Q: What chemical problem does this site pose?

A: The target, a putative acetyltransferase from Vibrio, mixes exposed glutamates with aromatic and aliphatic side chains. A binder must cover greasy surfaces without stranding charges away from water.

Q: Here is the target: MDTVITTLNDSDKDNVFDLLTDPGVMRFLGPRRALTLAEAEEWFESAQFEKDRFPFRCAKSGELVGFCGMKIIEGKRDFGYFIRKKFWGKGLAKQMCQLALSQLSRRYDLSTFHIFIAENNIASQKVAQSLGWVKQKPYQNDHESGHLYQIVQE

And the starting nanobody: QVQLQESGGGLVQAGGSLRLSCAASGRTFSIYPMGWFRQAPGKEREFVAAISGKGGSTKYVDSVKGRFTISRDNSKNTVYLEMNSLKPEDTAVYYCGALSDILLDLSKAGNYQYWGQGTQVTVSS

The two are predicted to dock like this:
């Protein structure tokens, strides 16, 4: 295993900016656009106190990889992740989901989690398949069309 | 974790004024964008006003623009709603909420993670 749950500190700020100002990372997240530096700084400050969305480090380098967890969005327990582009294609999304869900299962019924994956978000669909999540009904949010997925614990 | 407590509600005649307060407790109040919502009997919770964590940006529903002012004092962990020129249709329970994520739509109640118990505002005609 080459990523671990961690806590944020001030030395992570530039890597959080790298993550949130990247339009590729943000394509399917939040406002579906890169954040400004001012927005990313405000997000960084709030992220230091988040309880249900976890920061992750590369176990070898100690470098911030990204975030995975749950937030309340439109009354739903929305589960998701986002990873700095330099760490894409390394199997880290699956590991992060497994570790985050292990923590969250202690407080939440994971069957209540809302997981939406856009139809053209192929990478996230592959991660969901690798985790054994079950594709559910078609769904449309305010940004795009796709499908809901159901978490199935091992 | 944030705990929220509203105060300052009451009965007022149309045209009158009230100032609502929302006191927060917990480790880190200043990081949350905050909103005021209201709920009249038989209706869903309606957006009134919101303010960013640092206080530099505000948003209002059109029906209260020019009459209501949202503000915050992060040194006192408190958000305020100054309500002037009150109308009978402003009668509702007013709730203070903390936004789940700073980039979510401030006007949607479902995007708020923490809520107070509410304070009643009644505007008589």

How are designs judged?

A: All structures and binding outcomes are computed, not measured. Each design is compared with its parent, the best so far. Numbering runs sequentially along each chain, without an antibody scheme.

Q: How would you categorise histidine in place of the binder's Asn111?

A: Affinity-enhancing, as predicted. In CDR3, asparagine hydrogen-bonds to the backbone of target Glu74. Histidine hydrogen-bonds to that residue and also packs against it and Ile73, plausibly a fuller fit, though neighbouring contacts shift too. This becomes the parent.

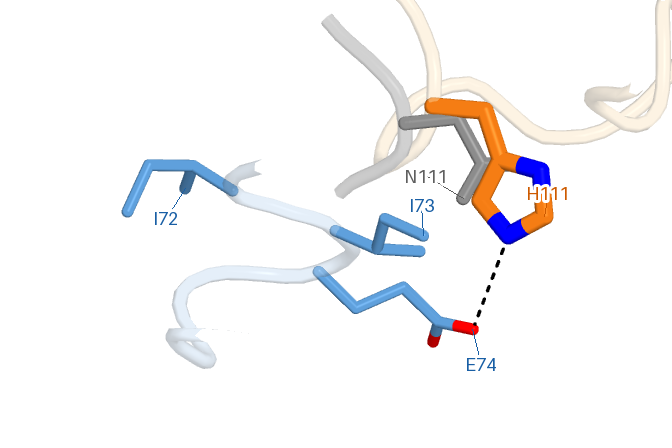
Histidine replaces Asn111 near target Ile73 and Glu74, with old side chains gray, new ones orange and target residues blue. Only one of the repeated predictions is pictured each time, with dashes for its possible hydrogen bonds; the description keeps to bonds found in a majority of the models.

Q: What do arginine in place of Gly53 and methionine in place of Asp101 do to the complex?

A: They weaken it greatly in the model, leaving no reliable pose. In the parent, CDR2's Gly53 backbone bonds to target Glu42, while CDR3's Asp101 bonds to target Trp43 and pairs with target Arg53. Methionine cannot form that salt bridge, but either change could be responsible.

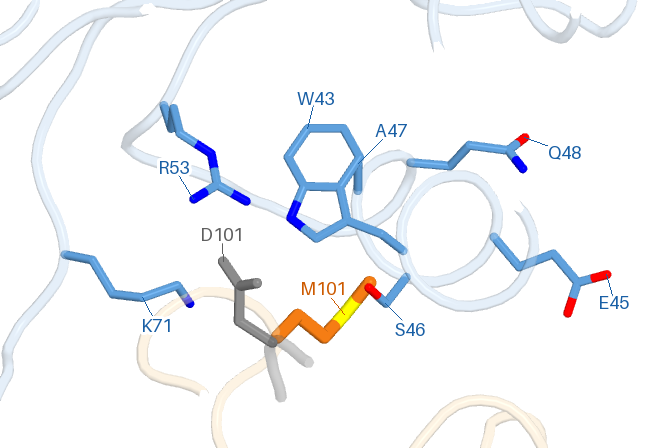
Methionine replaces Asp101, overlaid on the parent's pose near target Trp43, Arg53 and Lys71.

Q: Do serine in place of Ile31 and tryptophan in place of Ser100 hurt binding?

A: Yes, predicted binding suffers badly. CDR1's Ile31 covers target Glu45, Ser46 and Phe49; serine reaches only Ser46. In CDR3, tryptophan trades a hydrogen bond to target Lys71 for packing. Both losses may matter.

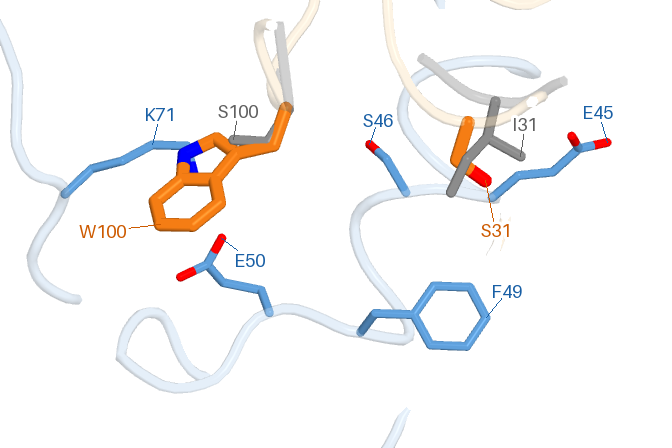
Serine replaces Ile31 and tryptophan replaces Ser100 near target Phe49 and Lys71.

Q: Which way would isoleucine in place of Leu104 and valine in place of Gly110 move binding?

A: Sharply downward, the model suggests, with placement uncertain. In the parent's CDR3, Leu104 rests on target Ile73, and Gly110 bonds backbone to backbone with target Glu74. Both replacements branch close to the backbone and might strain the loop.

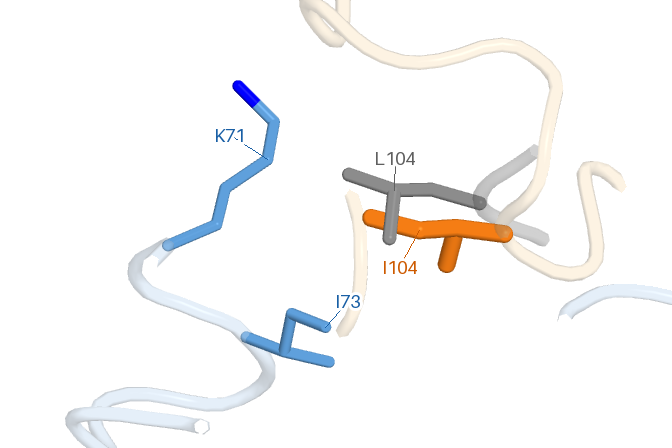
Isoleucine replaces Leu104 near target Lys71 and Ile73.

Q: Do arginine in place of Ile102 and tyrosine in place of Gly110 impair binding?

A: Yes, severely by prediction, and no trustworthy pose emerges. CDR3's Ile102 lies against target Glu39, Glu42 and Trp43. Arginine might seem suited to those acids, but its effect cannot be separated from tyrosine's.

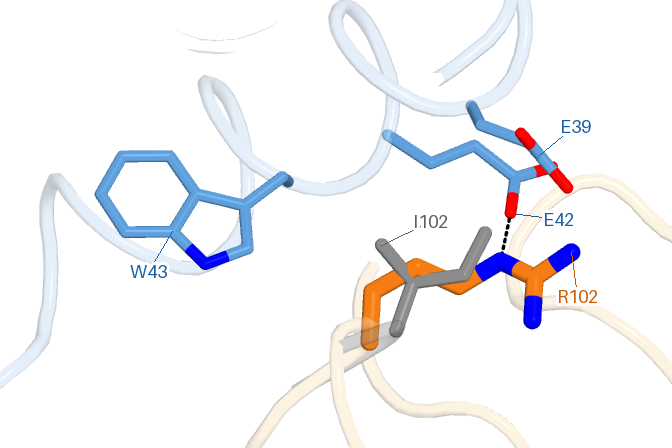
Arginine replaces Ile102 near target Glu39, Glu42 and Trp43.

Q: With leucine in place of Arg27 and valine in place of Thr28, is the binder poorer than the parent?

A: Yes, it is predicted to be poorer. In CDR1, Arg27 only grazes target Phe49, and leucine finds no lasting contact. Valine packs on Phe49 as threonine does. Binder Gln113 loses a hydrogen bond to target Ile72, but the cause remains unclear.

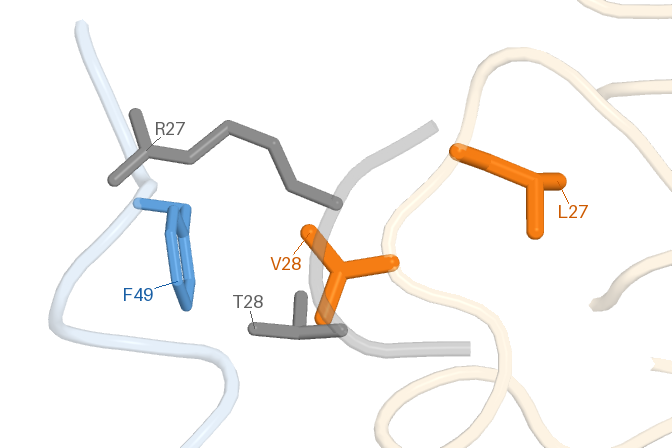
Leucine replaces Arg27 and valine replaces Thr28 beside target Phe49.

Q: How would you categorise proline in place of Gly53 with arginine in place of Lys54?

A: As enhancing predicted affinity. Proline packs against target Glu42, giving up glycine's backbone bond. Arginine keeps lysine's salt bridges to target Glu41 and Glu45, adds packing on Glu41, and bonds to Glu42 through its backbone. CDR2 seems to fit this acidic helix more closely, and both changes carry forward.

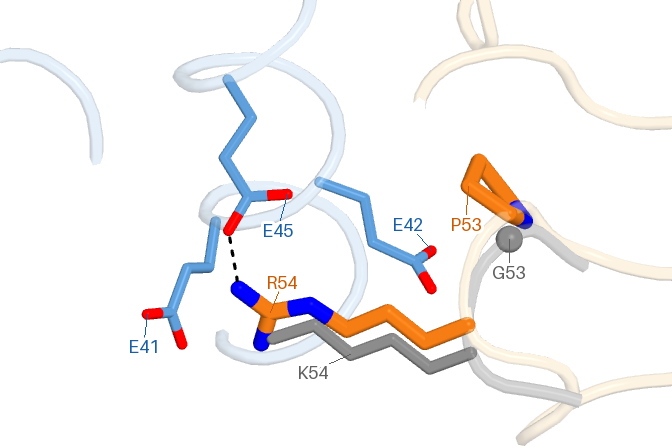
Proline replaces Gly53 and arginine replaces Lys54 beside target Glu41, Glu42 and Glu45.

Q: What does leucine in place of Gly110 do to the complex's strength?

A: Nothing notable is predicted. Packing on target Glu74 replaces the backbone bond, perhaps offsetting it and some losses elsewhere. The parent keeps glycine.

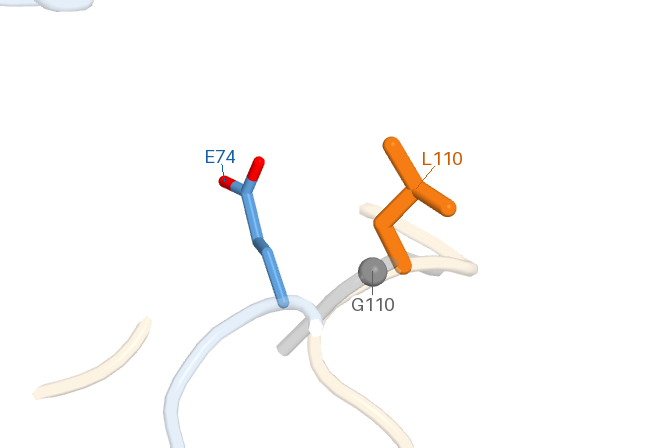
Leucine replaces Gly110 beside target Glu74.

Q: Does alanine in place of Pro33 hurt binding?

A: No, it helps in the model. Neither residue steadily touches the target from this CDR1 position, so the effect is presumably indirect. Binder Ser100 exchanges its bond to target Lys71 for a backbone bond to target Ser46, and binder Ile102 leaves target Glu42. Alanine joins the parent.

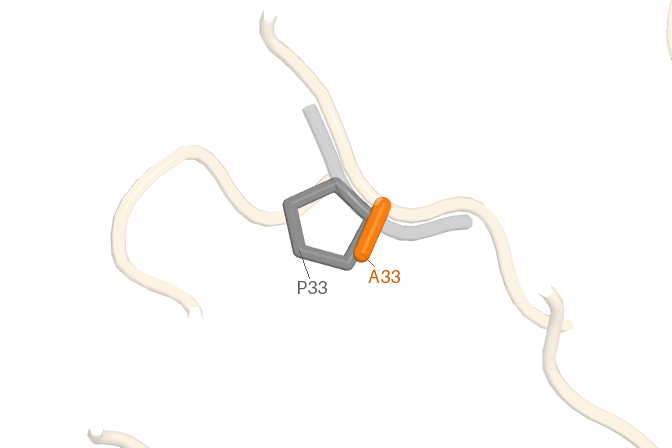
Alanine replaces Pro33, with no target residue close enough to draw.

Q: Where would proline in place of Leu106 and asparagine in place of His111 move binding?

A: Predicted binding stays put. Position 106 in CDR3 makes no stable contact either way. Asparagine gives up histidine's packing and bonds to target Glu74's backbone again, while binder Lys108 gains packing on Glu74. Histidine thus looks dispensable in this combination, though the parent retains it.

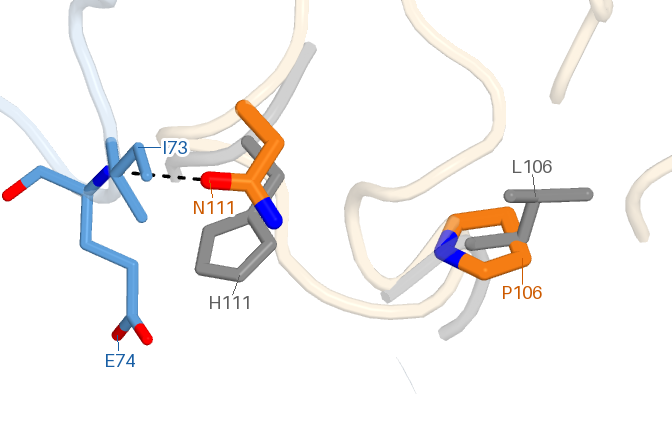
Proline replaces Leu106 and asparagine replaces His111, with target Ile73 and Glu74 shown.

Q: Do glycine in place of Ile31 and methionine in place of Leu103 impair binding?

A: Yes, computed binding is greatly impaired. CDR3's Leu103 nestles among target Leu29, Leu35 and Trp43. Methionine leaves Leu35 and reaches further, to target Leu20, Met26 and Phe82. Glycine, however, scarcely meets target Ser46 and Phe49, so losing isoleucine's packing could outweigh any gain.

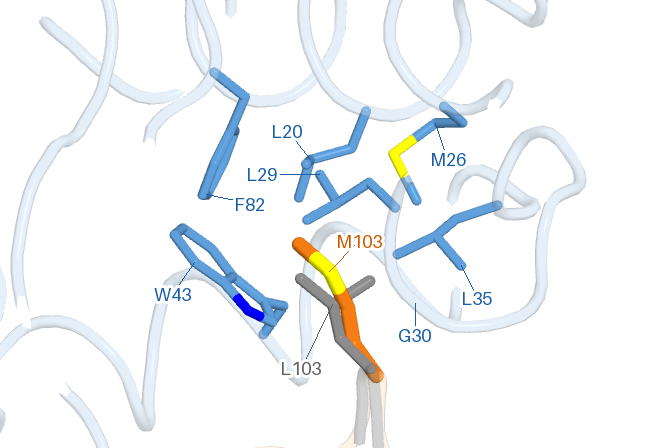
Methionine replaces Leu103 among target Met26, Leu29, Trp43 and Phe82.

Q: Does arginine in place of Pro53 make a poorer binder?

A: Yes, a far poorer one by prediction. Arginine gains a salt bridge to target Glu45 and a bond to target Glu42's backbone. Yet binder Thr28, Ile31 and Arg54 lose packing on target Phe49, Ser46 and Glu41, respectively. Its bulk probably displaces its neighbours.

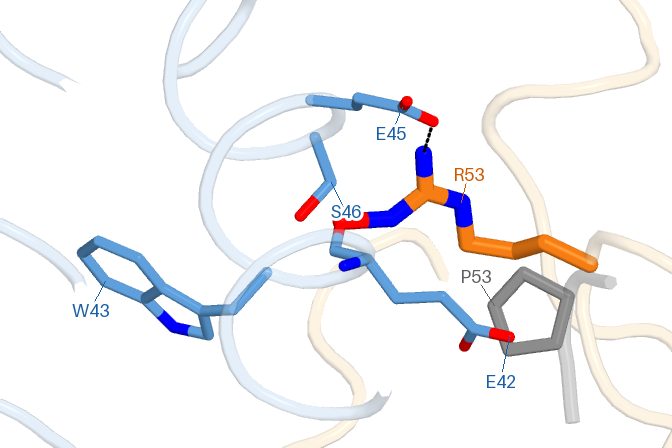
Arginine replaces Pro53 near target Glu42 and Glu45.

Q: How would you categorise asparagine in place of Asp101 with methionine in place of His111?

A: Strongly affinity-reducing in the model, with no dependable pose. Although near target Glu50, the parent's Asp101 forms salt bridges with target Arg53 and Lys71. Asparagine removes that charge, and methionine cannot reproduce histidine's bond to target Glu74. Either could contribute.

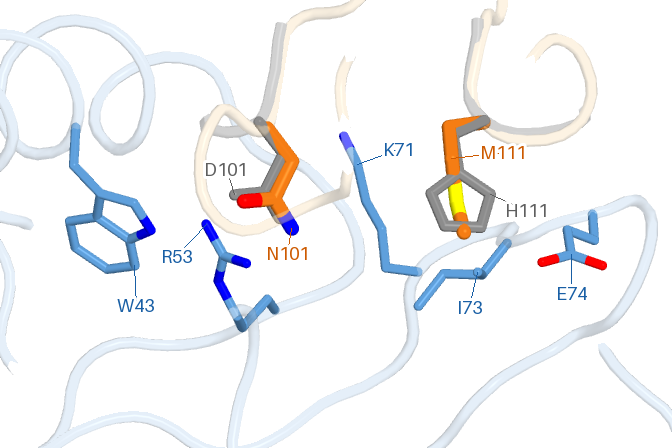
Asparagine replaces Asp101 and methionine replaces His111 near target Arg53, Lys71 and Glu74.

Q: What does histidine in place of Leu103 do to the complex?

A: It is expected to weaken it greatly, and the pose is uncertain. A rigid, polar ring probably suits the greasy pocket of target Leu29, Leu35 and Trp43 poorly.

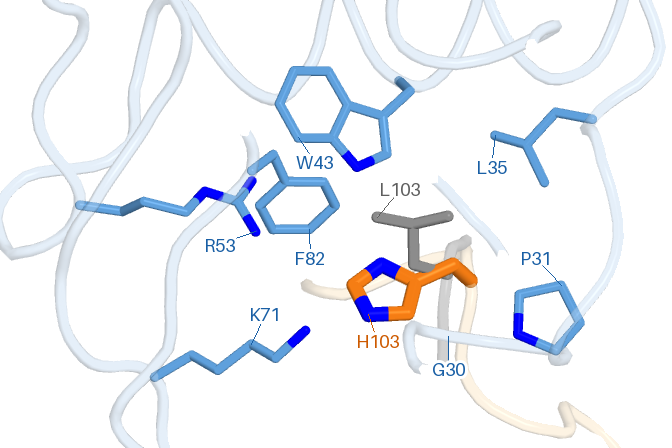
Histidine replaces Leu103 near target Leu35, Trp43 and Phe82.

Q: Do threonine in place of Ser52 and phenylalanine in place of Leu103 hurt binding?

A: Yes, heavily, according to the prediction. In CDR2, threonine hydrogen-bonds to target Glu42, which serine only brushes. Phenylalanine keeps leucine's partners and extends to target Leu20, Met26 and Phe82. But binder Pro53 leaves Glu42, and binder Asp101 loses its bond to target Trp43. Either change may unsettle the fit.

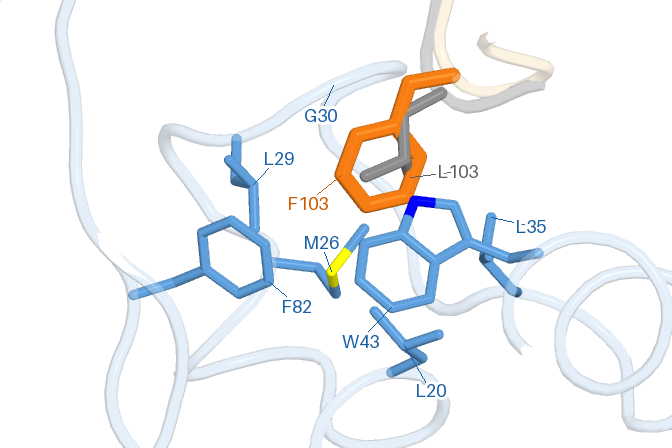
Phenylalanine replaces Leu103 among target Met26, Leu35, Trp43 and Phe82.

Q: Which way would tyrosine in place of Gly110, on its own, move binding?

A: Steeply downward in the model. Tyrosine swaps the backbone bond to target Glu74 for packing and bonds to target Asp142. Binder Lys108 loses its salt bridge to Asp142, and binder His111 loses hold of Glu74. Since leucine is tolerated, the larger ring probably crowds these neighbours. This could also explain the earlier tyrosine design's decline.

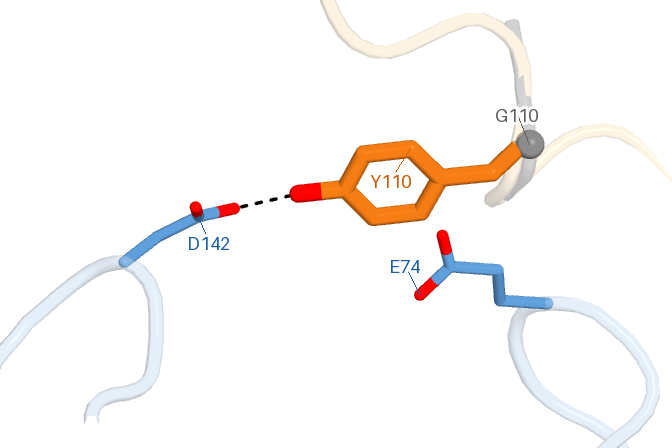
Tyrosine replaces Gly110 beside target Glu74 and Asp142.

Q: Which design is best overall?

A: The one combining Ala33, Pro53, Arg54 and His111, predicted to bind far better than the start, with a confidently modelled interface.

Its sequence is: QVQLQESGGGLVQAGGSLRLSCAASGRTFSIYAMGWFRQAPGKEREFVAAISPRGGSTKYVDSVKGRFTISRDNSKNTVYLEMNSLKPEDTAVYYCGALSDILLDLSKAGHYQYWGQGTQVTVSS

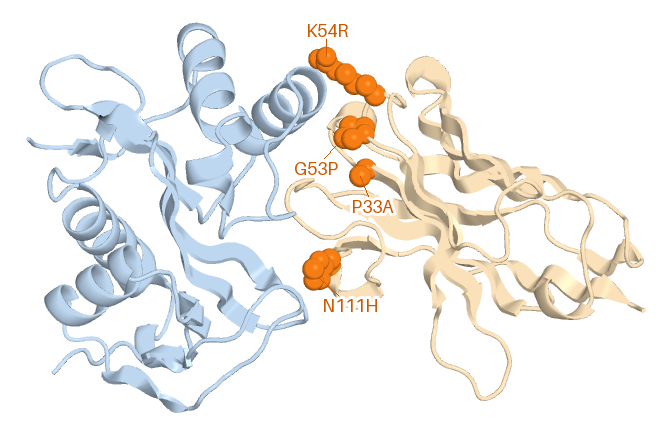
The final complex shows the target pale blue, the binder pale orange and changed side chains as orange spheres.

Q: What does this target want from a binder?

A: The predictions favor aliphatic side chains on its greasy surfaces: binder Ile31 on target Phe49, binder Ile102 and Leu103 against target Trp43, and binder Leu104 on target Ile73. They favor complementary charges too: binder Asp101 for target Arg53 and Lys71, binder Arg54 for target Glu41 and Glu45, and binder Lys108 for target Asp142. Much of this rests on contacts and paired changes.

In the binder, they also favor compact proline at 53, alanine at 33, glycine or leucine at 110, and a hydrogen-bonding residue, preferably histidine, at 111. They argue against arginine at 53, histidine at 103 and tyrosine at 110, and less certainly against shrinking Ile31 or neutralising Asp101. A new contact seems worth little when it costs its neighbours theirs.